# Side-chain swaps in a minibinder against a spore coat protein U domain

The target was a spore coat protein U domain-containing protein from the fungal family Mycenaceae, and the sequence used may cover just one domain. The site was a surface formed mainly by loops, with a few strand residues alongside.

Target sequence: MHFSTTALFTALFAATSALAQTGFCPEAARFGGVKISPSTLSPGETFTVMANLTCAVQLGNTPTFLDYYVDGTATHAISGPVLIARRTYNGTAAAPVDIFPVKLPEWFYFTDATYAFRMVNSFARAGPTGESVITSGSISVAMNITGI

Starting design, an 89-residue minibinder: KRFTPSPDDEVLQQELYIRYEDGEQVSMGIELFRDKDGNLKAAVLVETPDGVRSYEAELPEDADLSEIIEELEEKWDSGIEEFEGLKEI

The predicted pose of the binder on its target:
């Protein structure tokens, strides 16, 4: 119980450390990073989302909202994007993360599509006159959907 | 029984609604599409803690797709999880 929670948190940090080498955040990580576990699952299964916002925060893209989607494409069909979770960002400097369980919903998945789990980071920046301007960017990871 | 879309179907509109009831995730997925023969259809997938229910209907050629979505959304918002006007499959 305590042991399992610590291991999950440690694994997320380890993945984040690989992205933030030598005190450096690459531009590819400017919206954050995301992992899912398991990454092979069937509809109705619960998986853990592990978003690391270290580099998003460091590069000035601290989230206001984090939206999570599943999308897929096949030769002649598009599936999604389908909104799986909408969250406000409550990470701290010590834990710039968003970690939560979510169930892969029953959906109209194609057996021949390539699916991805996508995180969209919506963040505020100051406009030319000081007004708040909302902009966004995304990152995705592969999701293998079985039992369909 | 899970509805499985055909690669030959032309998807016209899809919607997914998720809510939480007593800490359990429940959902309704809607797909409006034309099948390979050109028939206009709707499919609805409802997942609750009790399982998954699948529904299908043929739609009139002149159906207003936005009205169909709104009607299903209203039923979902009212807590309805069984859809009497649709054929369960």
């Amino acid at each position: 119980m305590h042991f399992s929670t610590t291991a999950l948190f440690t694994a997320l940090f380890a993945a984040t450390s690989a992205l933030a080498q030598t005190g450096f955040c690459p531009e590819a990580a400017r919206f954050g990073g995301v992992k899912i576990s398991p990454s092979t699952l069937s509809p109705g299964e619960t998986f853990t989302v592990m978003a690391n916002l270290t580099c998003a925060v460091q590069l000035g893209n601290t989230p206001t909202f984090l939206d999570y989607y599943v999308d897929g494409t096949a030769t002649h069909a598009i599936s999604g994007p389908v909104l799986i979770a909408r969250r406000t960002y409550n990470g701290t400097a010590a834990a710039p993360v968003d970690i939560f369980p979510v169930k892969l919903p029953e959906w109209f998945y194609f057996t021949d599509a390539t699916y991805a789990f996508r995180m969209v980071n919506s963040f505020a920046r100051a406009g030319p006159t000081g007004e708040s301007v909302i902009t966004s960017g995304s990152i995705s990871v592969a999701m293998n959907i079985t039992g369909i | 029984k899970r509805f499985t879309p055909s690669p030959d179907d032309e998807v016209l509109q899809q919607e997914l609604y998720i809510r939480y009831e007593d800490g359990e995730q429940v959902s309704m997925g809607i797909e409006l599409f034309r099948d390979k023969d050109g028939n206009l259809k709707a499919a609805v997938l409802v997942e609750t803690p009790d399982g998954v229910r699948s529904y299908e209907a043929e739609l009139p050629e002149d159906a207003d797709l936005s009205e169909i979505i709104e009607e299903l959304e209203e039923k979902w918002d009212s807590g309805i999880e069984e859809f009497e006007g649709l054929k369960e499959i």

A script chose the swaps, applying each trial to the current lead, the best design up to that point. All structures and effects on binding described here were predicted by computer, and none was measured at the bench.

## Trial 1: G29->S

G29, in the binder's second strand, only grazed the target's W107 and F108. Serine was predicted to weaken binding, and the complex could not be modelled with confidence. Even a small side chain may have crowded these rings.

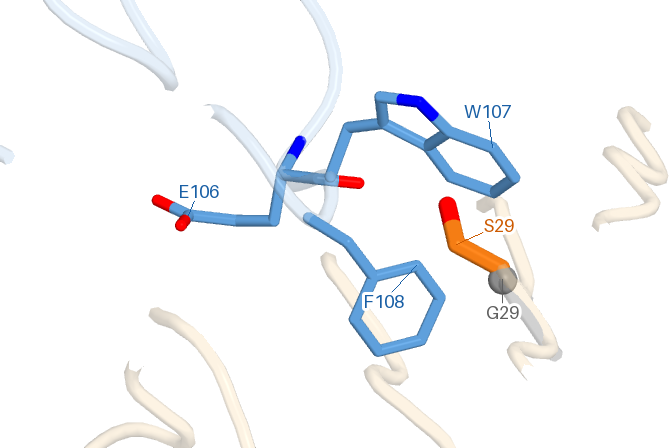
The G29->S swap near the target's E106, W107 and F108, with the old side chain gray, the new one orange and target residues blue. Throughout, dashed lines are the polar contacts of just the one model drawn; some don't hold up in repeat predictions, and the text doesn't count them.

## Trial 2: R2->K + L16->V + I18->L + Q25->L

The binder's R2 touched the target's P43, formed a salt bridge with E106 and hydrogen-bonded to the G147 backbone. L16 lay against the target's V82, P105 and W107, I18 against its I84, and Q25 hydrogen-bonded with its K103. Predicted binding was weaker, with no reliable pose. Leucine could not supply the side-chain hydrogen bond of Q25, but any of the swaps might have been responsible.

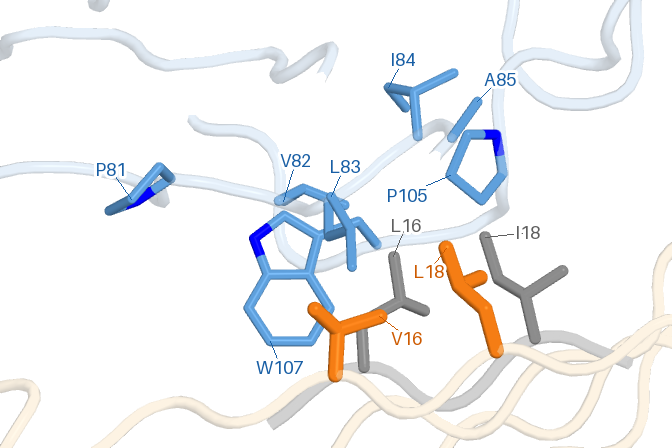
L16->V and I18->L with the target's V82, I84, P105 and W107.

## Trial 3: Q14->N

Q14, in the binder's first strand, rested on the target's W107. With asparagine the modelled interaction got stronger, and this variant became the current lead. N14 still met W107, but also reached the target's F110 and hydrogen-bonded to the F108 backbone. The binder's V11 gained contact with F110, and its E15 backbone bonded to W107. The shorter amide probably let the strand settle closer.

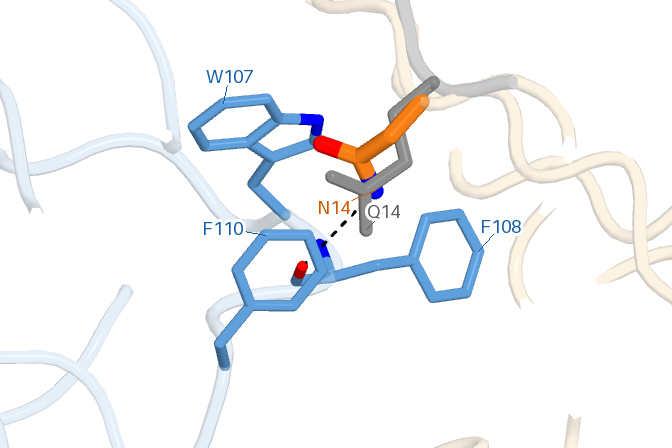
Q14->N with the target's W107, F108 and F110.

## Trial 4: E15->K + I30->M + E31->F + L45->Y

The binder's E15 bonded through its backbone to the target's W107. I30 brushed the target's F108, E31 lay against it, and L45 contacted E106, W107 and F108. The variant was predicted to bind far worse and could not be placed confidently. The added aromatic rings may have overfilled the space around F108, though no swap was isolated.

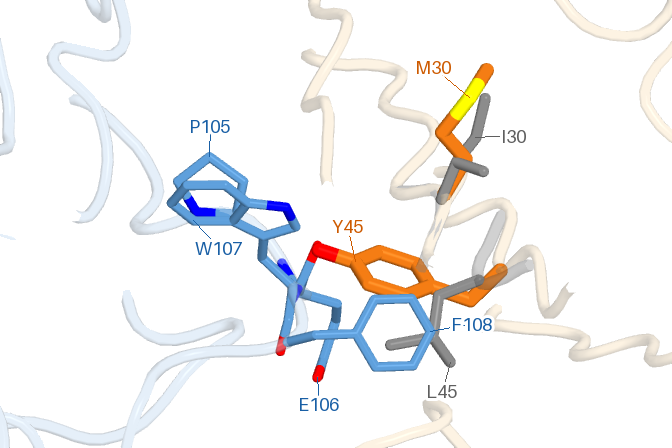
L45->Y and I30->M with the target's E106, W107 and F108.

## Trial 5: M28->L

The binder's M28, in the second strand, had no consistent contact with the target. Leucine reduced predicted binding. L28 made no lasting contact either, yet the binder's V11 left the target's F110, and the hydrogen bonds from E15 to the target's W107 and from E47 to its E106 disappeared. New contacts of the binder's P7 with the target's H76, and of the Q25 backbone with its K103, evidently did not compensate. The effect was probably indirect, through the binder's own packing.

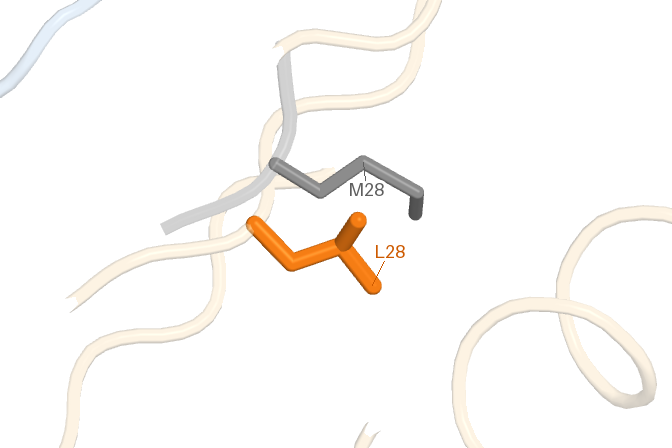
M28->L, with no target residue close enough to be drawn.

## Trial 6: N14->A

The binder's N14 touched the target's W107 and F110 and hydrogen-bonded to the F108 backbone. Predicted binding was much weaker with alanine, and no dependable pose emerged. Shortness alone therefore seemed not to explain the advantage of asparagine over glutamine; its amide probably mattered too.

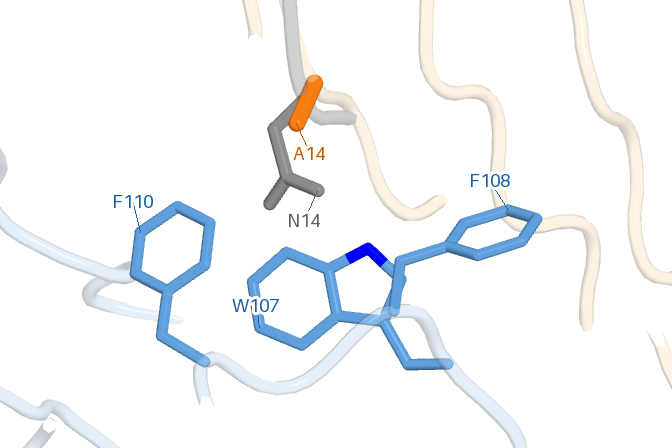
N14->A with the target's W107, F108 and F110.

## Trial 7: L45->A

L45, in the binder's third strand, lay against the target's E106, W107 and F108. Alanine was predicted to weaken binding greatly, and left the binder's placement uncertain. A methyl group presumably could not fill the space where leucine had supported the aromatic rings.

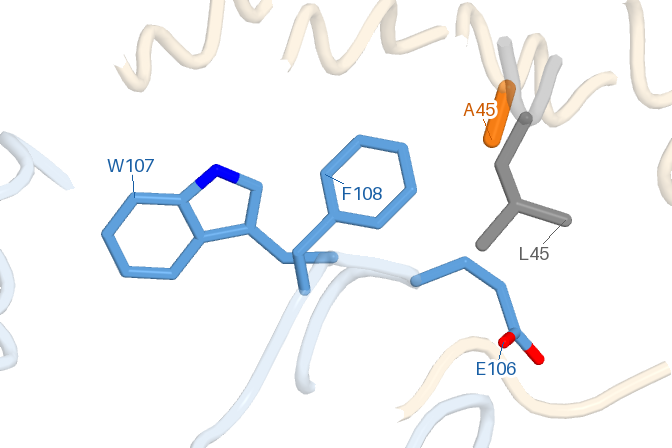
L45->A with the target's E106, W107 and F108.

## Trial 8: V11->R + L16->D + Y17->F + E31->S

The binder's V11 touched the target's F110, L16 met its V82, P105 and W107, and E31 met its F108, while Y17 had no persistent partner. Predicted binding was greatly improved, and all four swaps entered the current lead.

R11 retained F110, hydrogen-bonded to the target's A77 backbone and formed a salt bridge with its D112. D16 hydrogen-bonded to the target's S79 while still touching W107, to which the F17 backbone now bonded in place of the binder's E15. S31 stayed against F108. The binder's N14 left W107 and reached the target's A77 and I78, and I18 gained W107. Polar anchoring to this second target loop plausibly explained the gain, although no single swap could be credited.

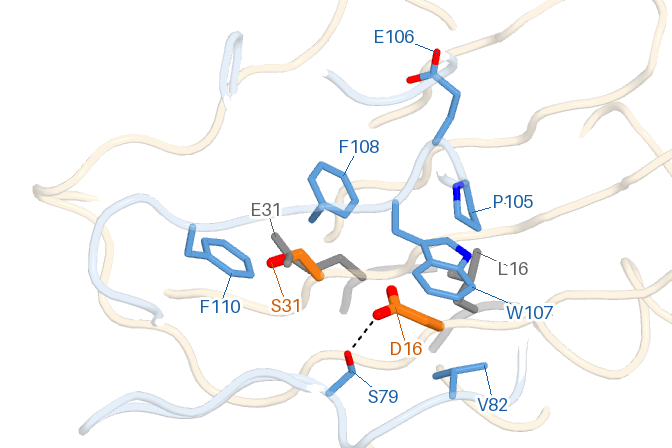
L16->D and E31->S with the target's S79, W107, F108 and F110.

## Trial 9: D16->Y

The binder's D16 hydrogen-bonded to the target's S79 and touched W107. With tyrosine the modelled interaction got far weaker, and no trustworthy pose was found. The ring was probably too large for the gap between those target residues.

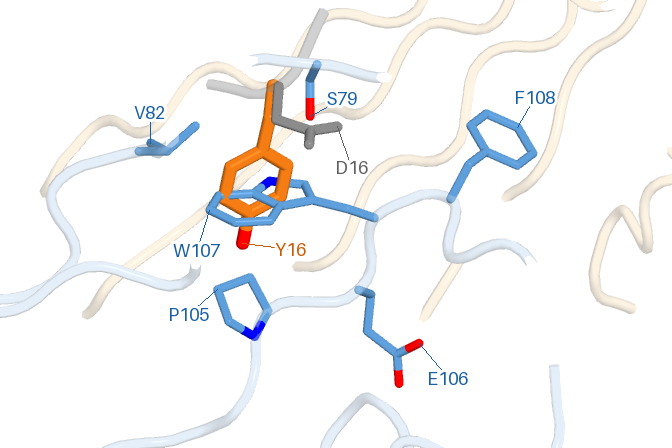
D16->Y with the target's S79, V82 and W107.

## Trial 10: D16->H + I18->E + Q25->R + E47->V

The binder's D16 sat between the target's S79 and W107, and I18 touched its I84 and W107. Q25 bonded to the target's K103 backbone, while E47 formed a salt bridge with K103 and bonded to the E106 backbone, despite the like charge of E106. This combination was predicted to bind far worse and lacked a credible pose. It removed an acid and added a base near K103, and put a charge against hydrophobic surface; either change, or the histidine, could have contributed.

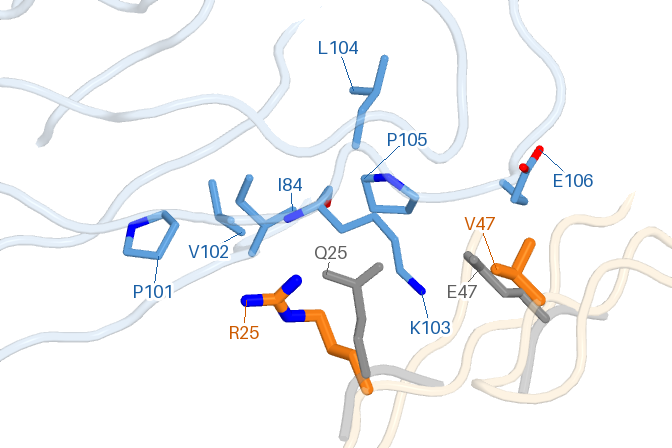
Q25->R and E47->V with the target's K103, P105 and E106.

## Trial 11: S31->L

The binder's S31 lay against the target's F108. Leucine was predicted to strengthen binding and was kept in the current lead. L31 reached both F108 and F110 of the target, probably covering those rings better than serine or the original glutamate. The binder's N14 traded its bond to the target's A77 for bonds to the S79 backbone, D16 now bonded to S79 through its own backbone, and I18 lost the target's I84.

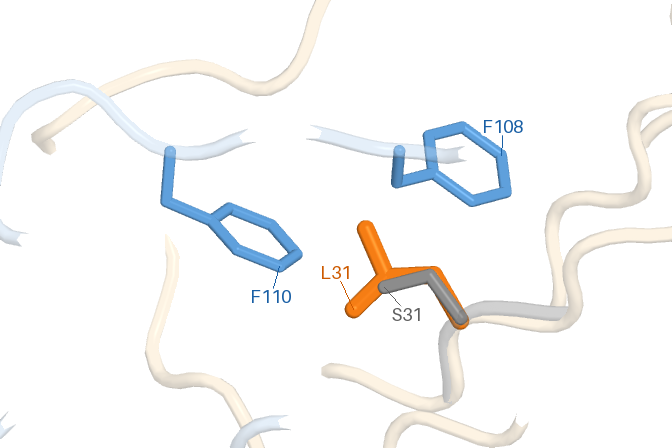
S31->L with the target's F108 and F110.

## Trial 12: L12->F + F17->Y + G29->M + I30->G

The binder's L12 skimmed the target's A77, and the F17 backbone bonded to its W107. G29 lay just within reach of the target's W107 and F108, and I30 of F108. Predicted binding fell sharply, with no convincing arrangement of the chains. Crowding by M29 would fit the earlier serine result, but glycine at position 30 could also have loosened the strand, and the causes could not be separated.

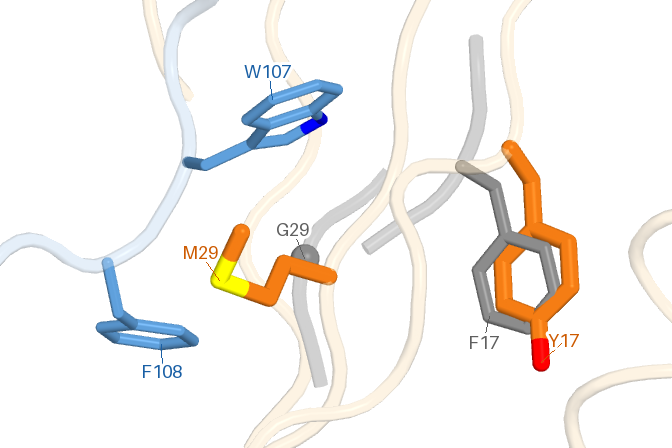
G29->M and F17->Y with the target's W107 and F108.

## Trial 13: L12->K

The binder's L12 made only glancing contact with the target's A77. Lysine made predicted binding much weaker and the pose unreliable. So faint a contact did not explain so large an effect.

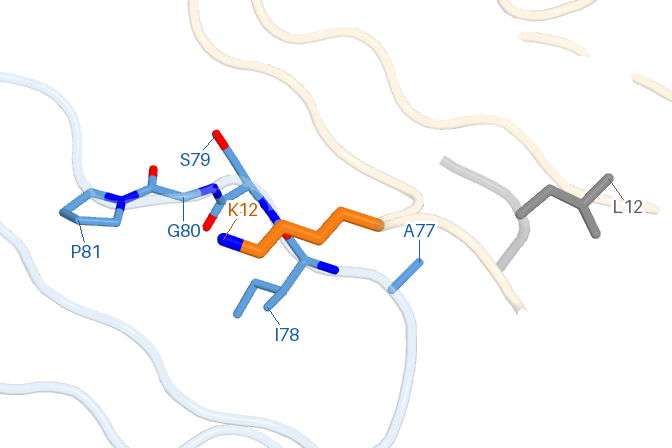
L12->K with the target's A77, I78 and S79.

## Trial 14: F3->Y

F3, in the binder's N-terminal loop, rested against the target's F108. Predicted binding was essentially unchanged, so the current lead stood. Y3 made the same contact, and its hydroxyl apparently added little.

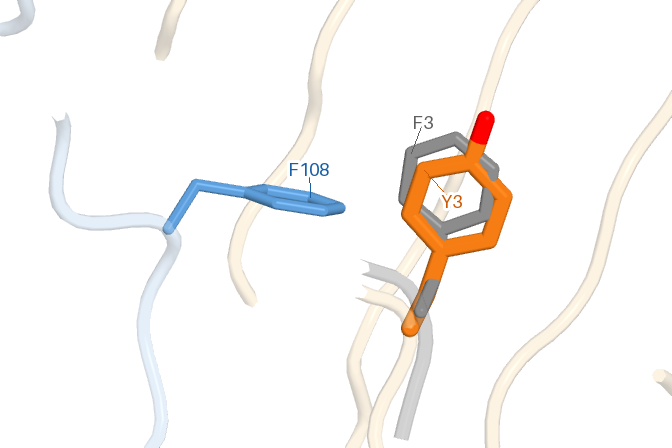
F3->Y with the target's F108.

## Trial 15: T4->K

The binder's T4 lightly touched I148, the last residue of the target sequence. The variant was predicted to bind about as well and was not retained. K4 merely brushed the target's G147 and I148, suggesting a peripheral position.

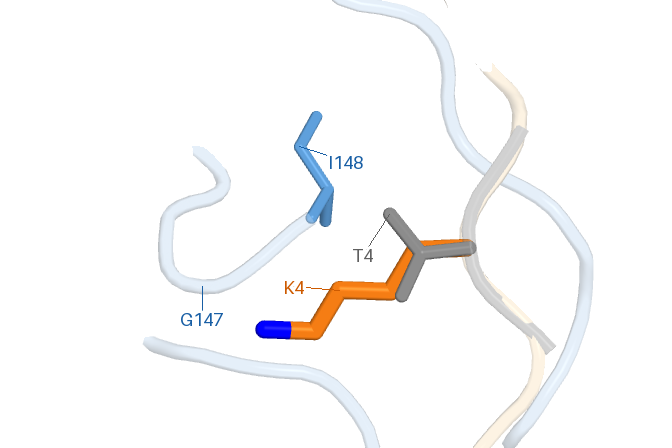
T4->K with the target's G147 and I148.

## Trial 16: D16->Q + Q25->L + L45->V + E47->Q

The binder's D16 contacted the target's S79 and W107, and L45 supported its W107 and F108. Q25 bonded to the target's K103 backbone, and E47 engaged its K103 and E106. The modelled interaction got much weaker, and the pose was doubtful. Lengthening residue 16, shrinking residue 45 and removing the salt bridge to K103 were all plausible causes.

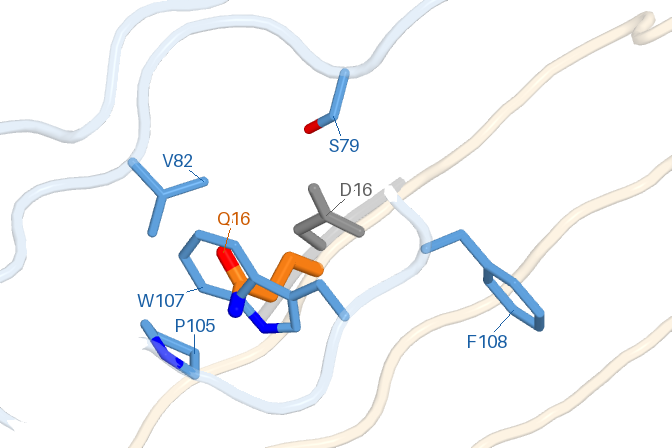
D16->Q with the target's S79, V82 and W107.

## Trial 17: F3->I

The binder's F3 again had the target's F108 as its partner. Isoleucine left predicted binding about the same and was not carried forward. I3 kept that contact, the binder's T4 settled against the target's I148, and R11 lost a hydrogen bond to the target's H76 backbone. An aromatic ring seemed unnecessary at position 3.

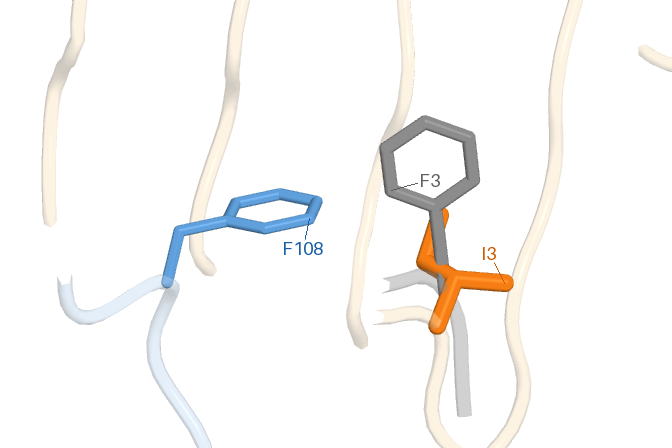
F3->I with the target's F108.

## Trial 18: D16->E

The binder's D16 touched the target's S79 and W107, bonding to S79 through its backbone. Glutamate greatly reduced predicted binding. E16 met the target's V82 and W107 but lost S79. The binder's N14 regained W107, while R11 lost its bonds to the target's H76 and A77 backbones. Since the charge was the same, the extra length probably displaced the strand from that loop.

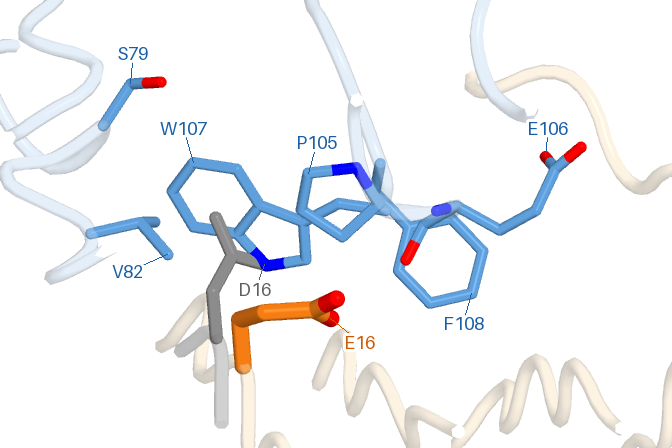
D16->E with the target's S79, V82 and W107.

## The final design

The best design came from trial 11 and carried V11->R + Q14->N + L16->D + Y17->F + E31->L relative to the start. It was predicted to bind far better than the starting design, and its interface was modelled with confidence.

Final sequence: KRFTPSPDDERLQNEDFIRYEDGEQVSMGILLFRDKDGNLKAAVLVETPDGVRSYEAELPEDADLSEIIEELEEKWDSGIEEFEGLKEI

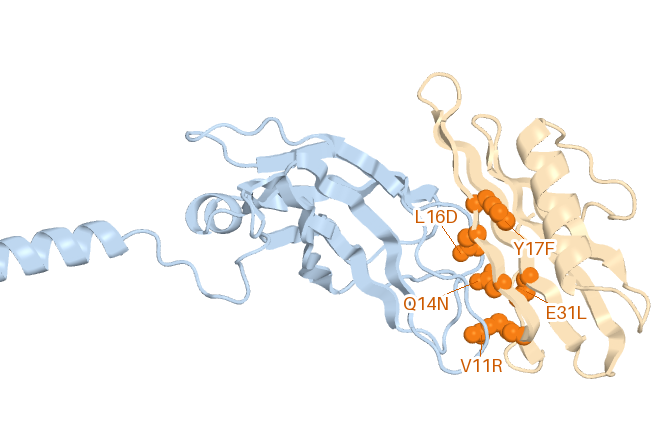
The whole final complex, with the target pale blue, the binder pale orange and the side chains that differ from the start as orange spheres.

## What the target wanted from a binder

The predictions favored hydrophobic cover for the target's W107, F108 and F110, supplied chiefly by leucines at binder positions 31 and 45, with I18 alongside. They also favored polar anchoring to the target's loop from H76 to S79, through asparagine at binder position 14 and aspartate at 16. The binder's R11 joined that loop to the target's D112, though its contribution was never isolated. On the other flank, the binder's R2, Q25 and E47 paired with the target's E106 and K103; these were changed only in groups, each of which weakened predicted binding.

The predictions argued against alanine at binder positions 14 and 45, anything larger than glycine at 29, and longer or bulkier replacements for D16, even glutamate. They also favored keeping the binder's L12 and M28, despite their scant contact with the target. Binder positions 3 and 4 appeared more forgiving, with tyrosine or isoleucine at the former and lysine at the latter making little difference to predicted binding.